The target was a bacterial transposase IS200-like domain-containing protein.

Target sequence: MGITYAICYAVSMRVRQLNHSVYQTEYHLVWGTLYRRKFLKYYVRQELVKKLYQIQKKYPGWYFTKINTGDDHVHLLMEIPPKYSIANVVSAIKSQTSVYLREKFKFISEIYDGKGVWGTGYFVSTVGLNEENIKKYIERQNAFDRGFDLTGELE

Starting minibinder sequence: GKRALLRAQNRYFRDLSRENGVGQPVLVWEDDDDEDDEEEEEELLDLFELGVAAFREIVRSRR

Computed backbone of the complex, before any changes:
């Protein structure tokens, strides 16, 4: 492996990062347990994480960068290819994890009496926020020239 | 109503995202039922609280 290969690897890695940032395919996803019940104890949390990785293997391109939980909520940092709608991804994760946890832990199915374990709705935000950071970087490089272009923004 | 509340909550996140230079987060309510009730409004407020906490963590992690 010579210098040429090292340079090619470095360029390839930067192109991949730039393409990822341009498409913004990574998301924060957050939702709570139904009625904010605090059933996500340590041992439940372990099984939830196990199931999430099983789901990841079933869907090409899905990738959990980070999985966090509190006692009553889930916070996922997740890569999702653009061909999947976020709503469908969240629905699939909620459905499959709800079934799994209810089957694995009897007390969970008793708490919710035939209902799913997750609350309605979710928070979603893009990760990296690279559009805003890139825009700010460009604005700083062209701050003087941007003053002359403000006429289009005053409409 | 829950639609008006959801809209106000998402407006709040829009304003916060502009102030912090981050991409706009969105609260999504998965139930399209038009019926408003007190239980759903409480659930939406709970989701909002989670969203605010999540947004604060996102902003803090950038510093």
């Amino acid at each position: 492996m010579g210098i040429t290969y090292a340079i090619c690897y470095a360029v390839s890695m930067r192109v991949r990062q730039l393409n990822h940032s341009v498409y913004q395919t990574e998301y924060h996803l957050v939702w709570g347990t139904l009625y904010r019940r605090k059933f996500l104890k340590y041992y439940v949390r372990q099984e939830l994480v196990k199931k999430l990785y099983q789901i990841q293997k079933k869907y090409p391109g899905w990738y959990f960068t980070k999985i966090n939980t509190g006692d009553d909520h889930v916070h996922l940092l997740m890569e999702i290819p653009p061909k999947y709608s976020i709503a469908n991804v969240v629905s699939a994760i909620k459905s499959q994890t709800s079934v799994y946890l209810r089957e694995k832990f009897k007390f969970i199915s008793e708490i919710y009496d035939g209902k799913g374990v997750w609350g309605t709705g979710y928070f979603v935000s893009t990760v990296g926020l690279n559009e805003e950071n890139i825009k700010k970087y460009i604005e700083r490089q062209n701050a003087f020239d941007r003053g002359f272009d403000l006429t289009g923004e005053l409409e | 109503g829950k639609r008006a509340l959801l809209r106000a909550q998402n407006r709040y996140f829009r304003d916060l995202s502009r102030e912090n230079g981050v991409g706009q987060p969105v609260l999504v309510w998965e139930d399209d039922d038009d019926e408003d009730d007190e239980e759903e409004e409480e659930e939406l407020l709970d989701l909002f609280e989670l969203g605010v906490a999540a947004f604060r963590e996102i902003v803090r992690s950038r510093r």

Every structure and binding effect described here was predicted by computation, not measured.

## Mutant 1

In the F13I+P25M+E39Y mutant, predicted recognition of the target was far poorer than in the starting design. The binder's Phe13, in its first helix, had rested against target Phe123, whereas Ile13 made no steady contact. Met25 kept the contacts of proline, and Tyr39 preserved a hydrogen bond to target Tyr35, so the lost aromatic contact was the likeliest cause.

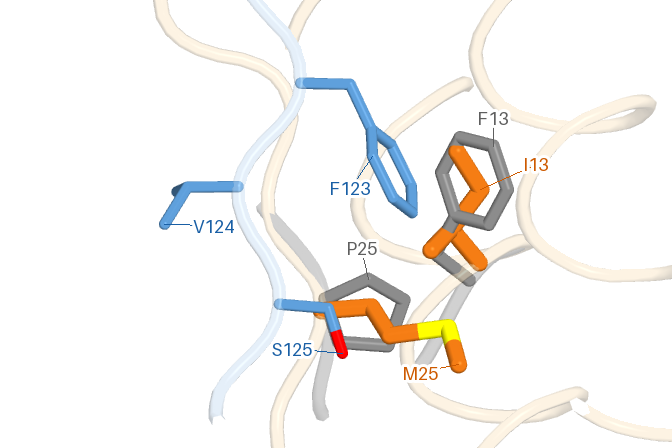
P25M and F13I near target Phe123, Val124 and Ser125, with the old binder laid onto the new pose, old side chains gray, new ones orange and target residues blue. Each close-up shows one of several predicted models, with close polar atoms joined by dashes; some don't hold up in repeat predictions, and the text doesn't count them.

## Mutant 2

When F13R+L47S was applied to the starting design, predicted binding fell sharply. The binder's Phe13 had contacted target Phe123, and its Leu47, in the second helix, had lain against target Gly121 and Tyr122. The mutant could not be placed reliably, plausibly because two hydrophobic supports had become polar.

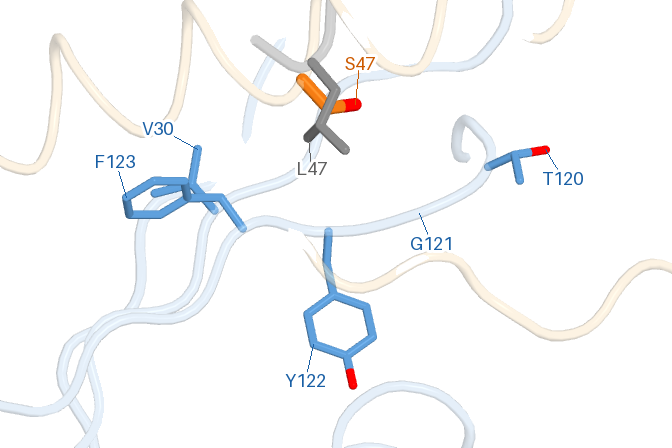
L47S beside target Val30 and Thr120 through Phe123.

## Mutant 3

Once V26K+G51W+F55V was made, the binder was expected to grip far more loosely than the starting design. Its Gly51 had only grazed target Phe123, while Trp51 pressed against target Val30, Tyr122 and Phe123. Lys26 and Val55 kept their predecessors' contacts, but the pose shifted and binder Leu47 lost target Tyr122. The bulky indole may have wedged the second helix out of position.

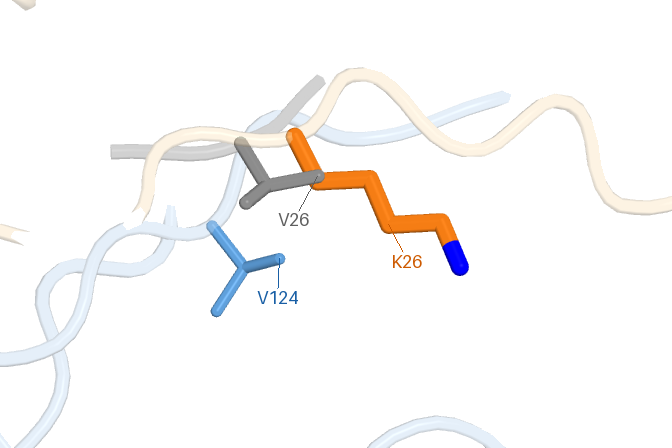
V26K beside target Val124.

## Mutant 4

The computed affinity of G23E+P25A+R63Q increased over that of the starting design, making it the current lead. In the binder's strand, Ala25 kept target Phe123 but released Ser125. Neighbouring Gln24 gained backbone hydrogen bonds with target Ser125 and Thr126, while Glu23 and Gln63 made little or no contact. Removing the rigid proline may have let the strands pair further, although that replacement was not tested alone.

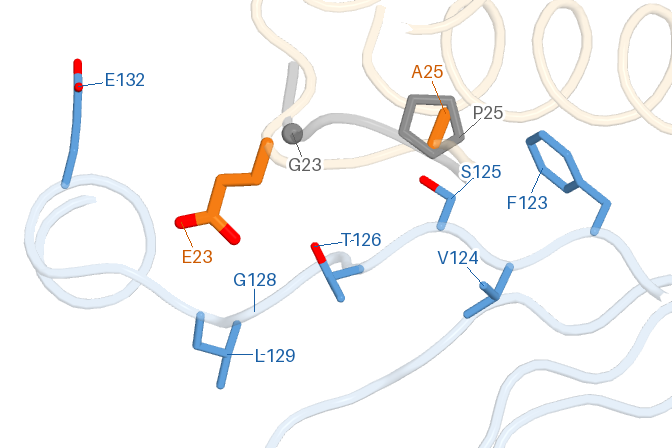
P25A and G23E along target Phe123 through Thr126.

## Mutant 5

In Q24S+L27I, modelled recognition improved over the current lead, and both replacements were carried forward. The binder's Ser24 retained the backbone pairing of glutamine and traded packing against target Thr126 for additional hydrogen bonding to it. Ile27, like leucine, lay against target Phe123. A short hydroxyl side chain suits a threonine neighbour and β-branched residues favor strands, so either could have helped.

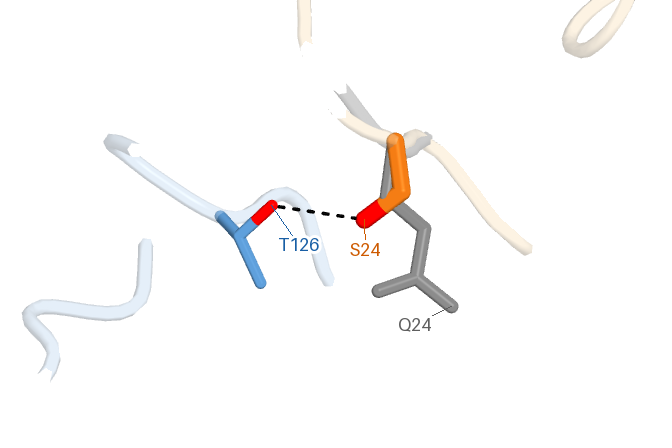
Q24S beside target Thr126.

## Mutant 6

With E43K+L50V applied to the current lead, predicted binding went down. The binder's Leu50 had spanned target Arg36 and His73, but the shorter valine reached only Arg36. Lys43 settled against target Tyr35, which glutamate had merely brushed. The lost reach may have mattered, as may a new positive charge in the vicinity of target Arg36.

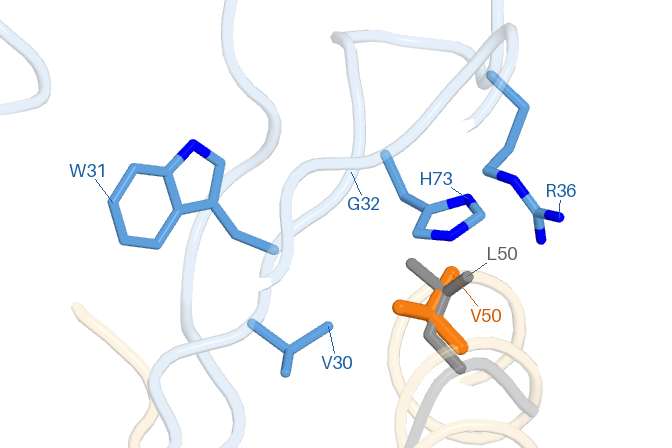
L50V among target Val30, Trp31, Gly32, Arg36 and His73.

## Mutant 7

Once V26K+E41Q+R62L was made, the binder was predicted to grip more tightly, and it became the current lead. Its Lys26 kept the backbone bond to target Val124 and added packing there. Leu62, unlike arginine, met target Val127, as did binder Glu23, while position 41 remained out of contact. The gain plausibly came from covering these hydrophobic valines. It also suggested that V26K had not been the main problem in mutant 3.

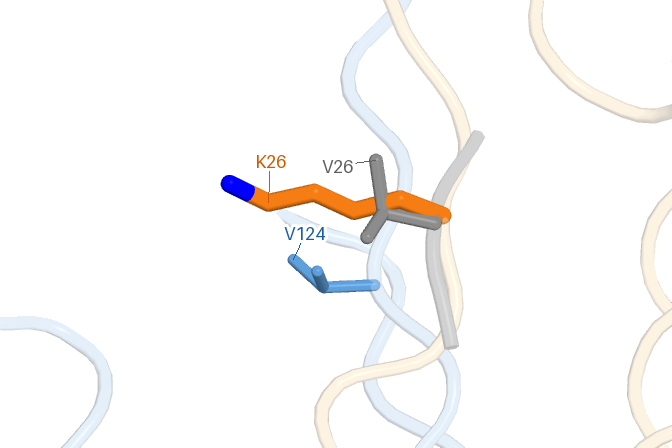
V26K next to target Val124.

## Mutant 8

The predicted affinity of E23D+V28A+A54V decreased greatly. The binder's Ala54 had contacted target Phe123, and valine also ran into target Val30 and His75. Ala28 kept its pairing, but Asp23 lost the backbone bond to target Thr126, and binder Leu62 left target Val127. Crowding beneath the helix and loosening of the strand were both plausible causes.

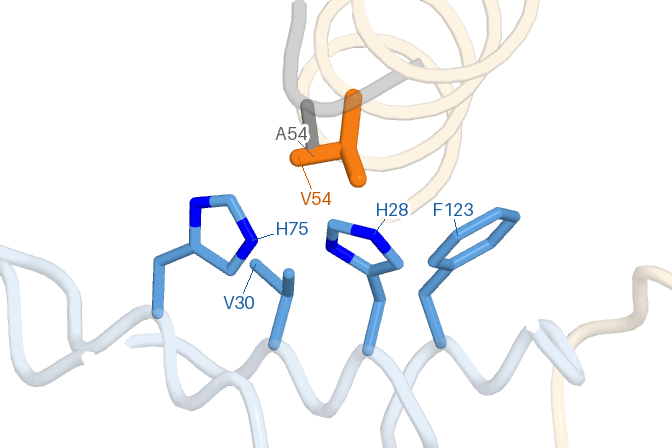
A54V among target His28, Val30, His75 and Phe123.

## Mutant 9

In S24T+K26L+A54M, computed recognition was far poorer than in the current lead. Thr24 and Leu26 preserved their backbone bonds, while Met54 extended beyond target Phe123 to His28, Val30 and His75. The binder's Glu23 and Leu62 both lost target Val127. As in mutant 8, enlarging position 54 accompanied local gains and distant losses, suggesting that the helix needed a small residue there to seat properly.

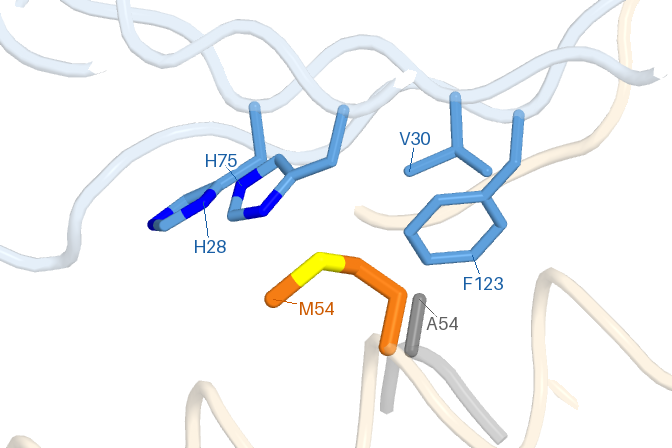
A54M among target His28, Val30, His75 and Phe123.

## Mutant 10

When S24Q+D31L+E57S was applied, predicted binding declined. The binder's Gln24 made the same backbone bonds as serine, and positions 31 and 57 lost only glancing contacts with target Thr120 and His75, respectively. These small differences did not clearly explain the decline.

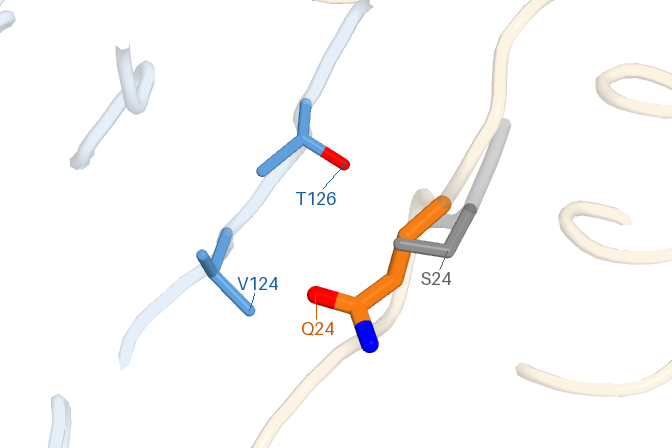
S24Q near target Val124 and Thr126.

## Mutant 11

Once F13Y+V22R+I58E was made, the modelled grip was far looser than that of the current lead. The binder's Tyr13 still met target Phe123, and Arg22 reached target Gly128. Glu58 kept isoleucine's contact with target His28 and added hydrogen bonds to it and Ser125, but binder Glu23 lost its backbone bond to target Thr126. Partly burying a carboxylate may have cost more than the new bonds repaid.

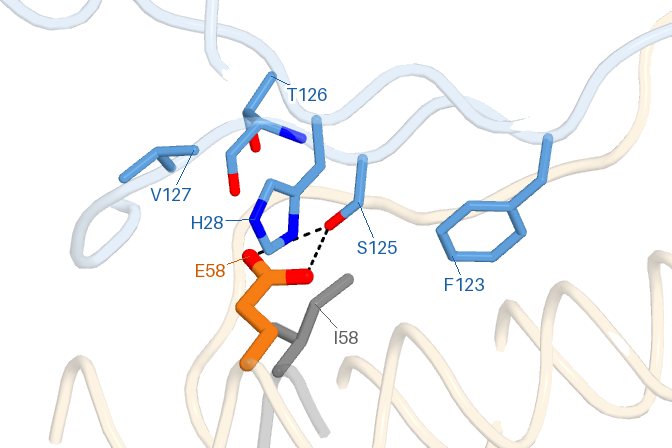
I58E near target His28, Phe123 and Ser125.

## Mutant 12

The predicted affinity of D31S+E39D was roughly maintained, and the current lead was kept. The binder's Ser31 skimmed target Thr120 as aspartate had. The shorter Asp39 lost glutamate's hydrogen bond to target Tyr35, which implied that this bond contributed little.

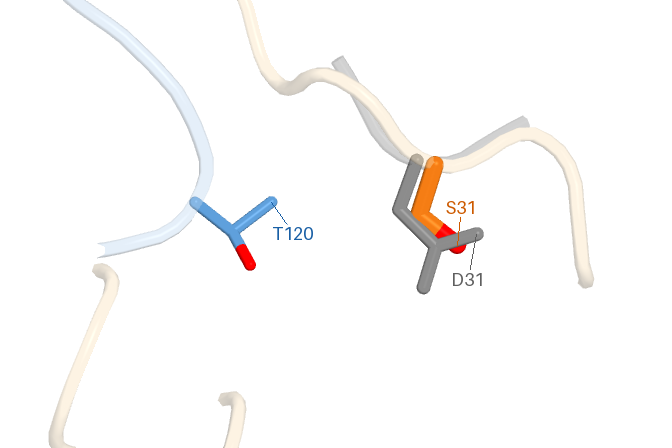
D31S beside target Thr120.

## Mutant 13

In E23P+S24Q+E43Q, recognition was predicted to be poorer than in the current lead. The binder's Glu23 had paired with the backbone of target Thr126 and leaned on Val127. Proline, which has no amide hydrogen, did neither, and binder Leu62 also lost target Val127. Both glutamines kept the earlier contacts, making Pro23 the most visible suspect, although S24Q had also appeared in mutant 10.

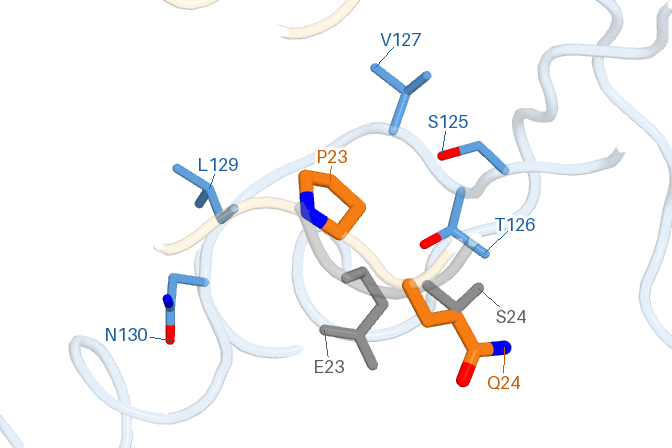
S24Q and E23P near target Ser125, Thr126 and Val127.

## Mutant 14

With E23W+I27L applied, computed binding went down. The binder's Trp23 spread over target Thr126, Gly128 and Leu129 but gave up the backbone bond to Thr126 and the contact with Val127. Leu27 still met target Phe123. The new surface apparently did not compensate for lost pairing, for the removal of a β-branched residue, or for both.

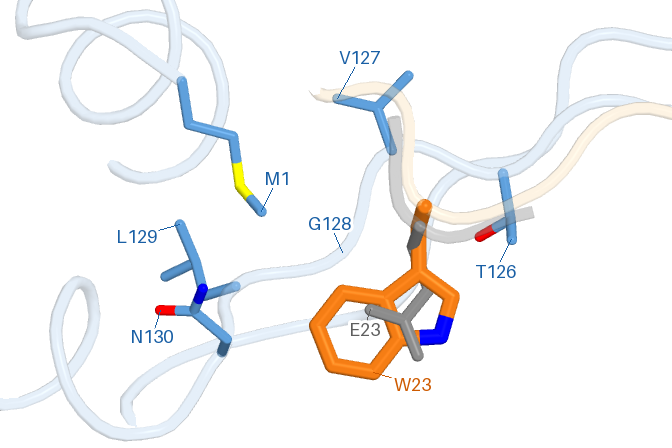
E23W beside target Thr126 through Asn130.

## Mutant 15

Once V22I+K26R was made, the binder was expected to grip about as tightly as the current lead, which was retained. Its Arg26 reproduced lysine's contacts with target Val124. Ile22 sat more firmly on target Val127 than valine had, and binder Glu23 gained a backbone bond there, without evident benefit.

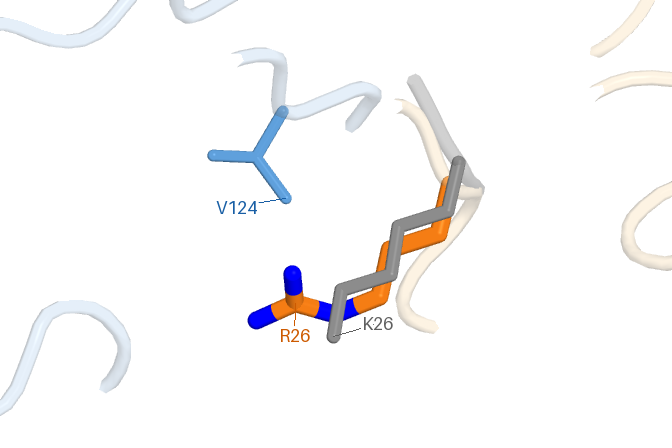
K26R beside target Val124.

## Mutant 16

The modelled affinity of K26E+E43M was essentially maintained, and neither replacement was adopted. The binder's Glu26 kept both the backbone bond and the packing with target Val124, while Met43 stayed at the margin of the interface. Tolerance of this reversal suggested that charge mattered little at position 26.

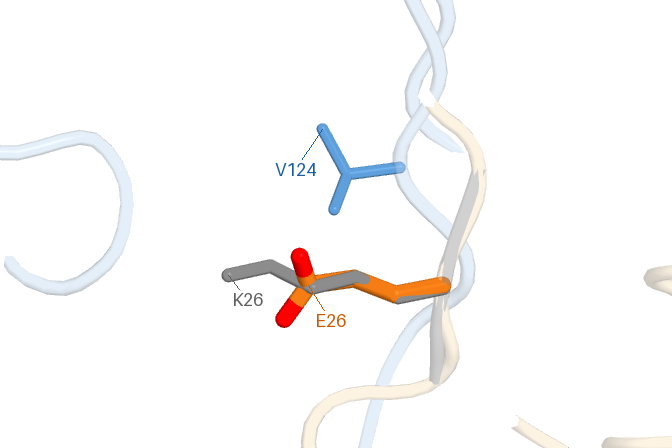
K26E beside target Val124.

## Mutant 17

In K26P+W29L, predicted recognition was far poorer than in the current lead. The binder's Leu29 retained tryptophan's contact with target Thr120, but Pro26 lost the backbone bond to target Val124. Binder Ser24 also lost its bonds to target Ser125 and Thr126, although Glu23 picked up others there. Proline cannot donate a backbone hydrogen bond and probably disrupted the middle of the paired strand.

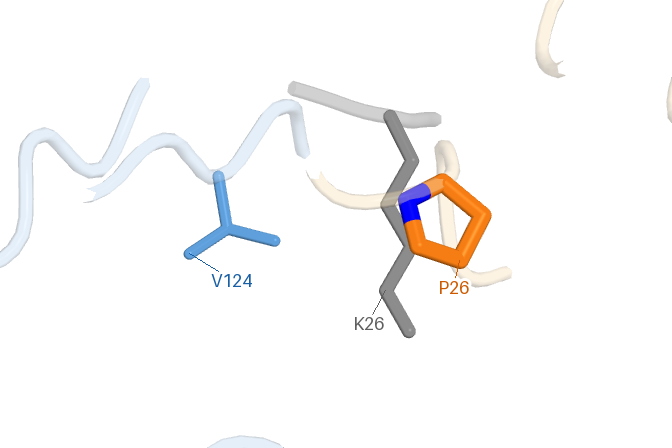
K26P beside target Val124.

## Mutant 18

When I27V+V28W+W29H was applied, predicted binding dropped. The new residues kept their respective target partners, Phe123, Tyr122 and Thr120. The binder's adjacent Glu30, however, moved its packing from target Gly121 and Tyr122 to Thr120. The large Trp28 may have displaced it, though the three effects could not be separated.

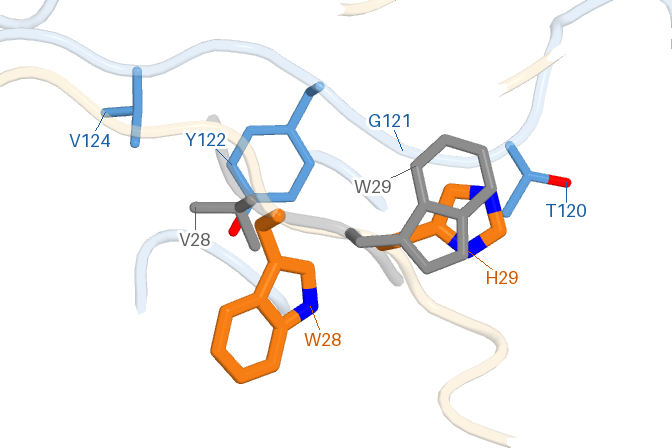
V28W and W29H near target Thr120, Gly121, Tyr122 and Val124.

## Mutant 19

Once F13Q+V28M+D31A was made, the predicted grip was far looser than that of the current lead. Binder Phe13 and Val28 had engaged target Phe123 and Tyr122, respectively, but no dependable arrangement emerged from which to read new contacts. Loss of the aromatic ring was a reasonable explanation, consistent with mutants 1 and 2.

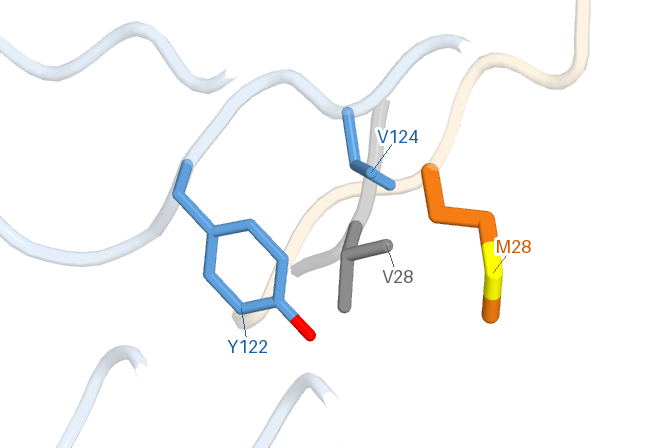
V28M near target Tyr122 and Val124.

## The final design

The best design overall was mutant 7, predicted to bind far better than the start. It carried G23E+Q24S+P25A+V26K+L27I+E41Q+R62L+R63Q, accumulated through mutants 4, 5 and 7.

Final sequence: GKRALLRAQNRYFRDLSRENGVESAKIVWEDDDDEDDEEEQEELLDLFELGVAAFREIVRSLQ

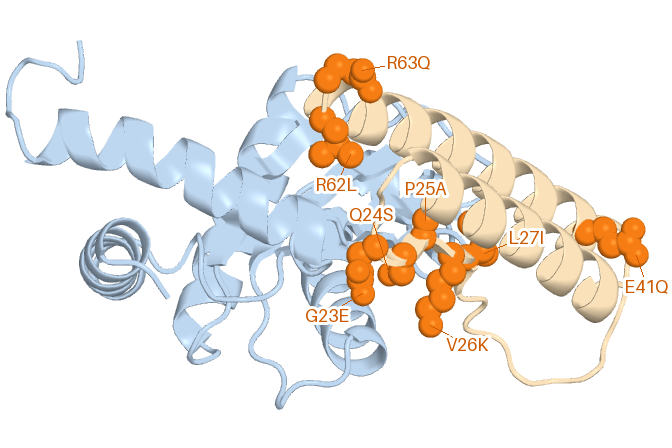
The final complex, with the target pale blue, the binder pale orange and side chains that differ from the start as orange spheres.

The predictions favored a binder strand, residues 23 to 28, whose backbone paired with target Tyr122, Val124 and Thr126. The preferred strand began with Glu23, Ser24 and Ala25 and carried Ile27, while position 26 accepted long side chains of either charge. Just beyond it, binder Glu30 formed a salt bridge with target Lys94.

The hydrophobic centre was target Phe123, surrounded by binder Phe13, Ala25, Ile27, Ala54 and Phe55. Along the binder's second helix, the favored design placed aliphatic side chains against the target: Leu47 on Gly121 and Tyr122, Leu50 on Arg36 and His73, Ile58 on His28, and Leu62 on Val127.

Because replacements always came in groups, the warnings remained inferences. The predictions disfavored binders with proline in the strand, larger residues in place of Gly51 or Ala54, a shorter one at 50, or polar ones at 47 or 58. Every mutant that replaced Phe13, even with tyrosine, was predicted to bind far more weakly.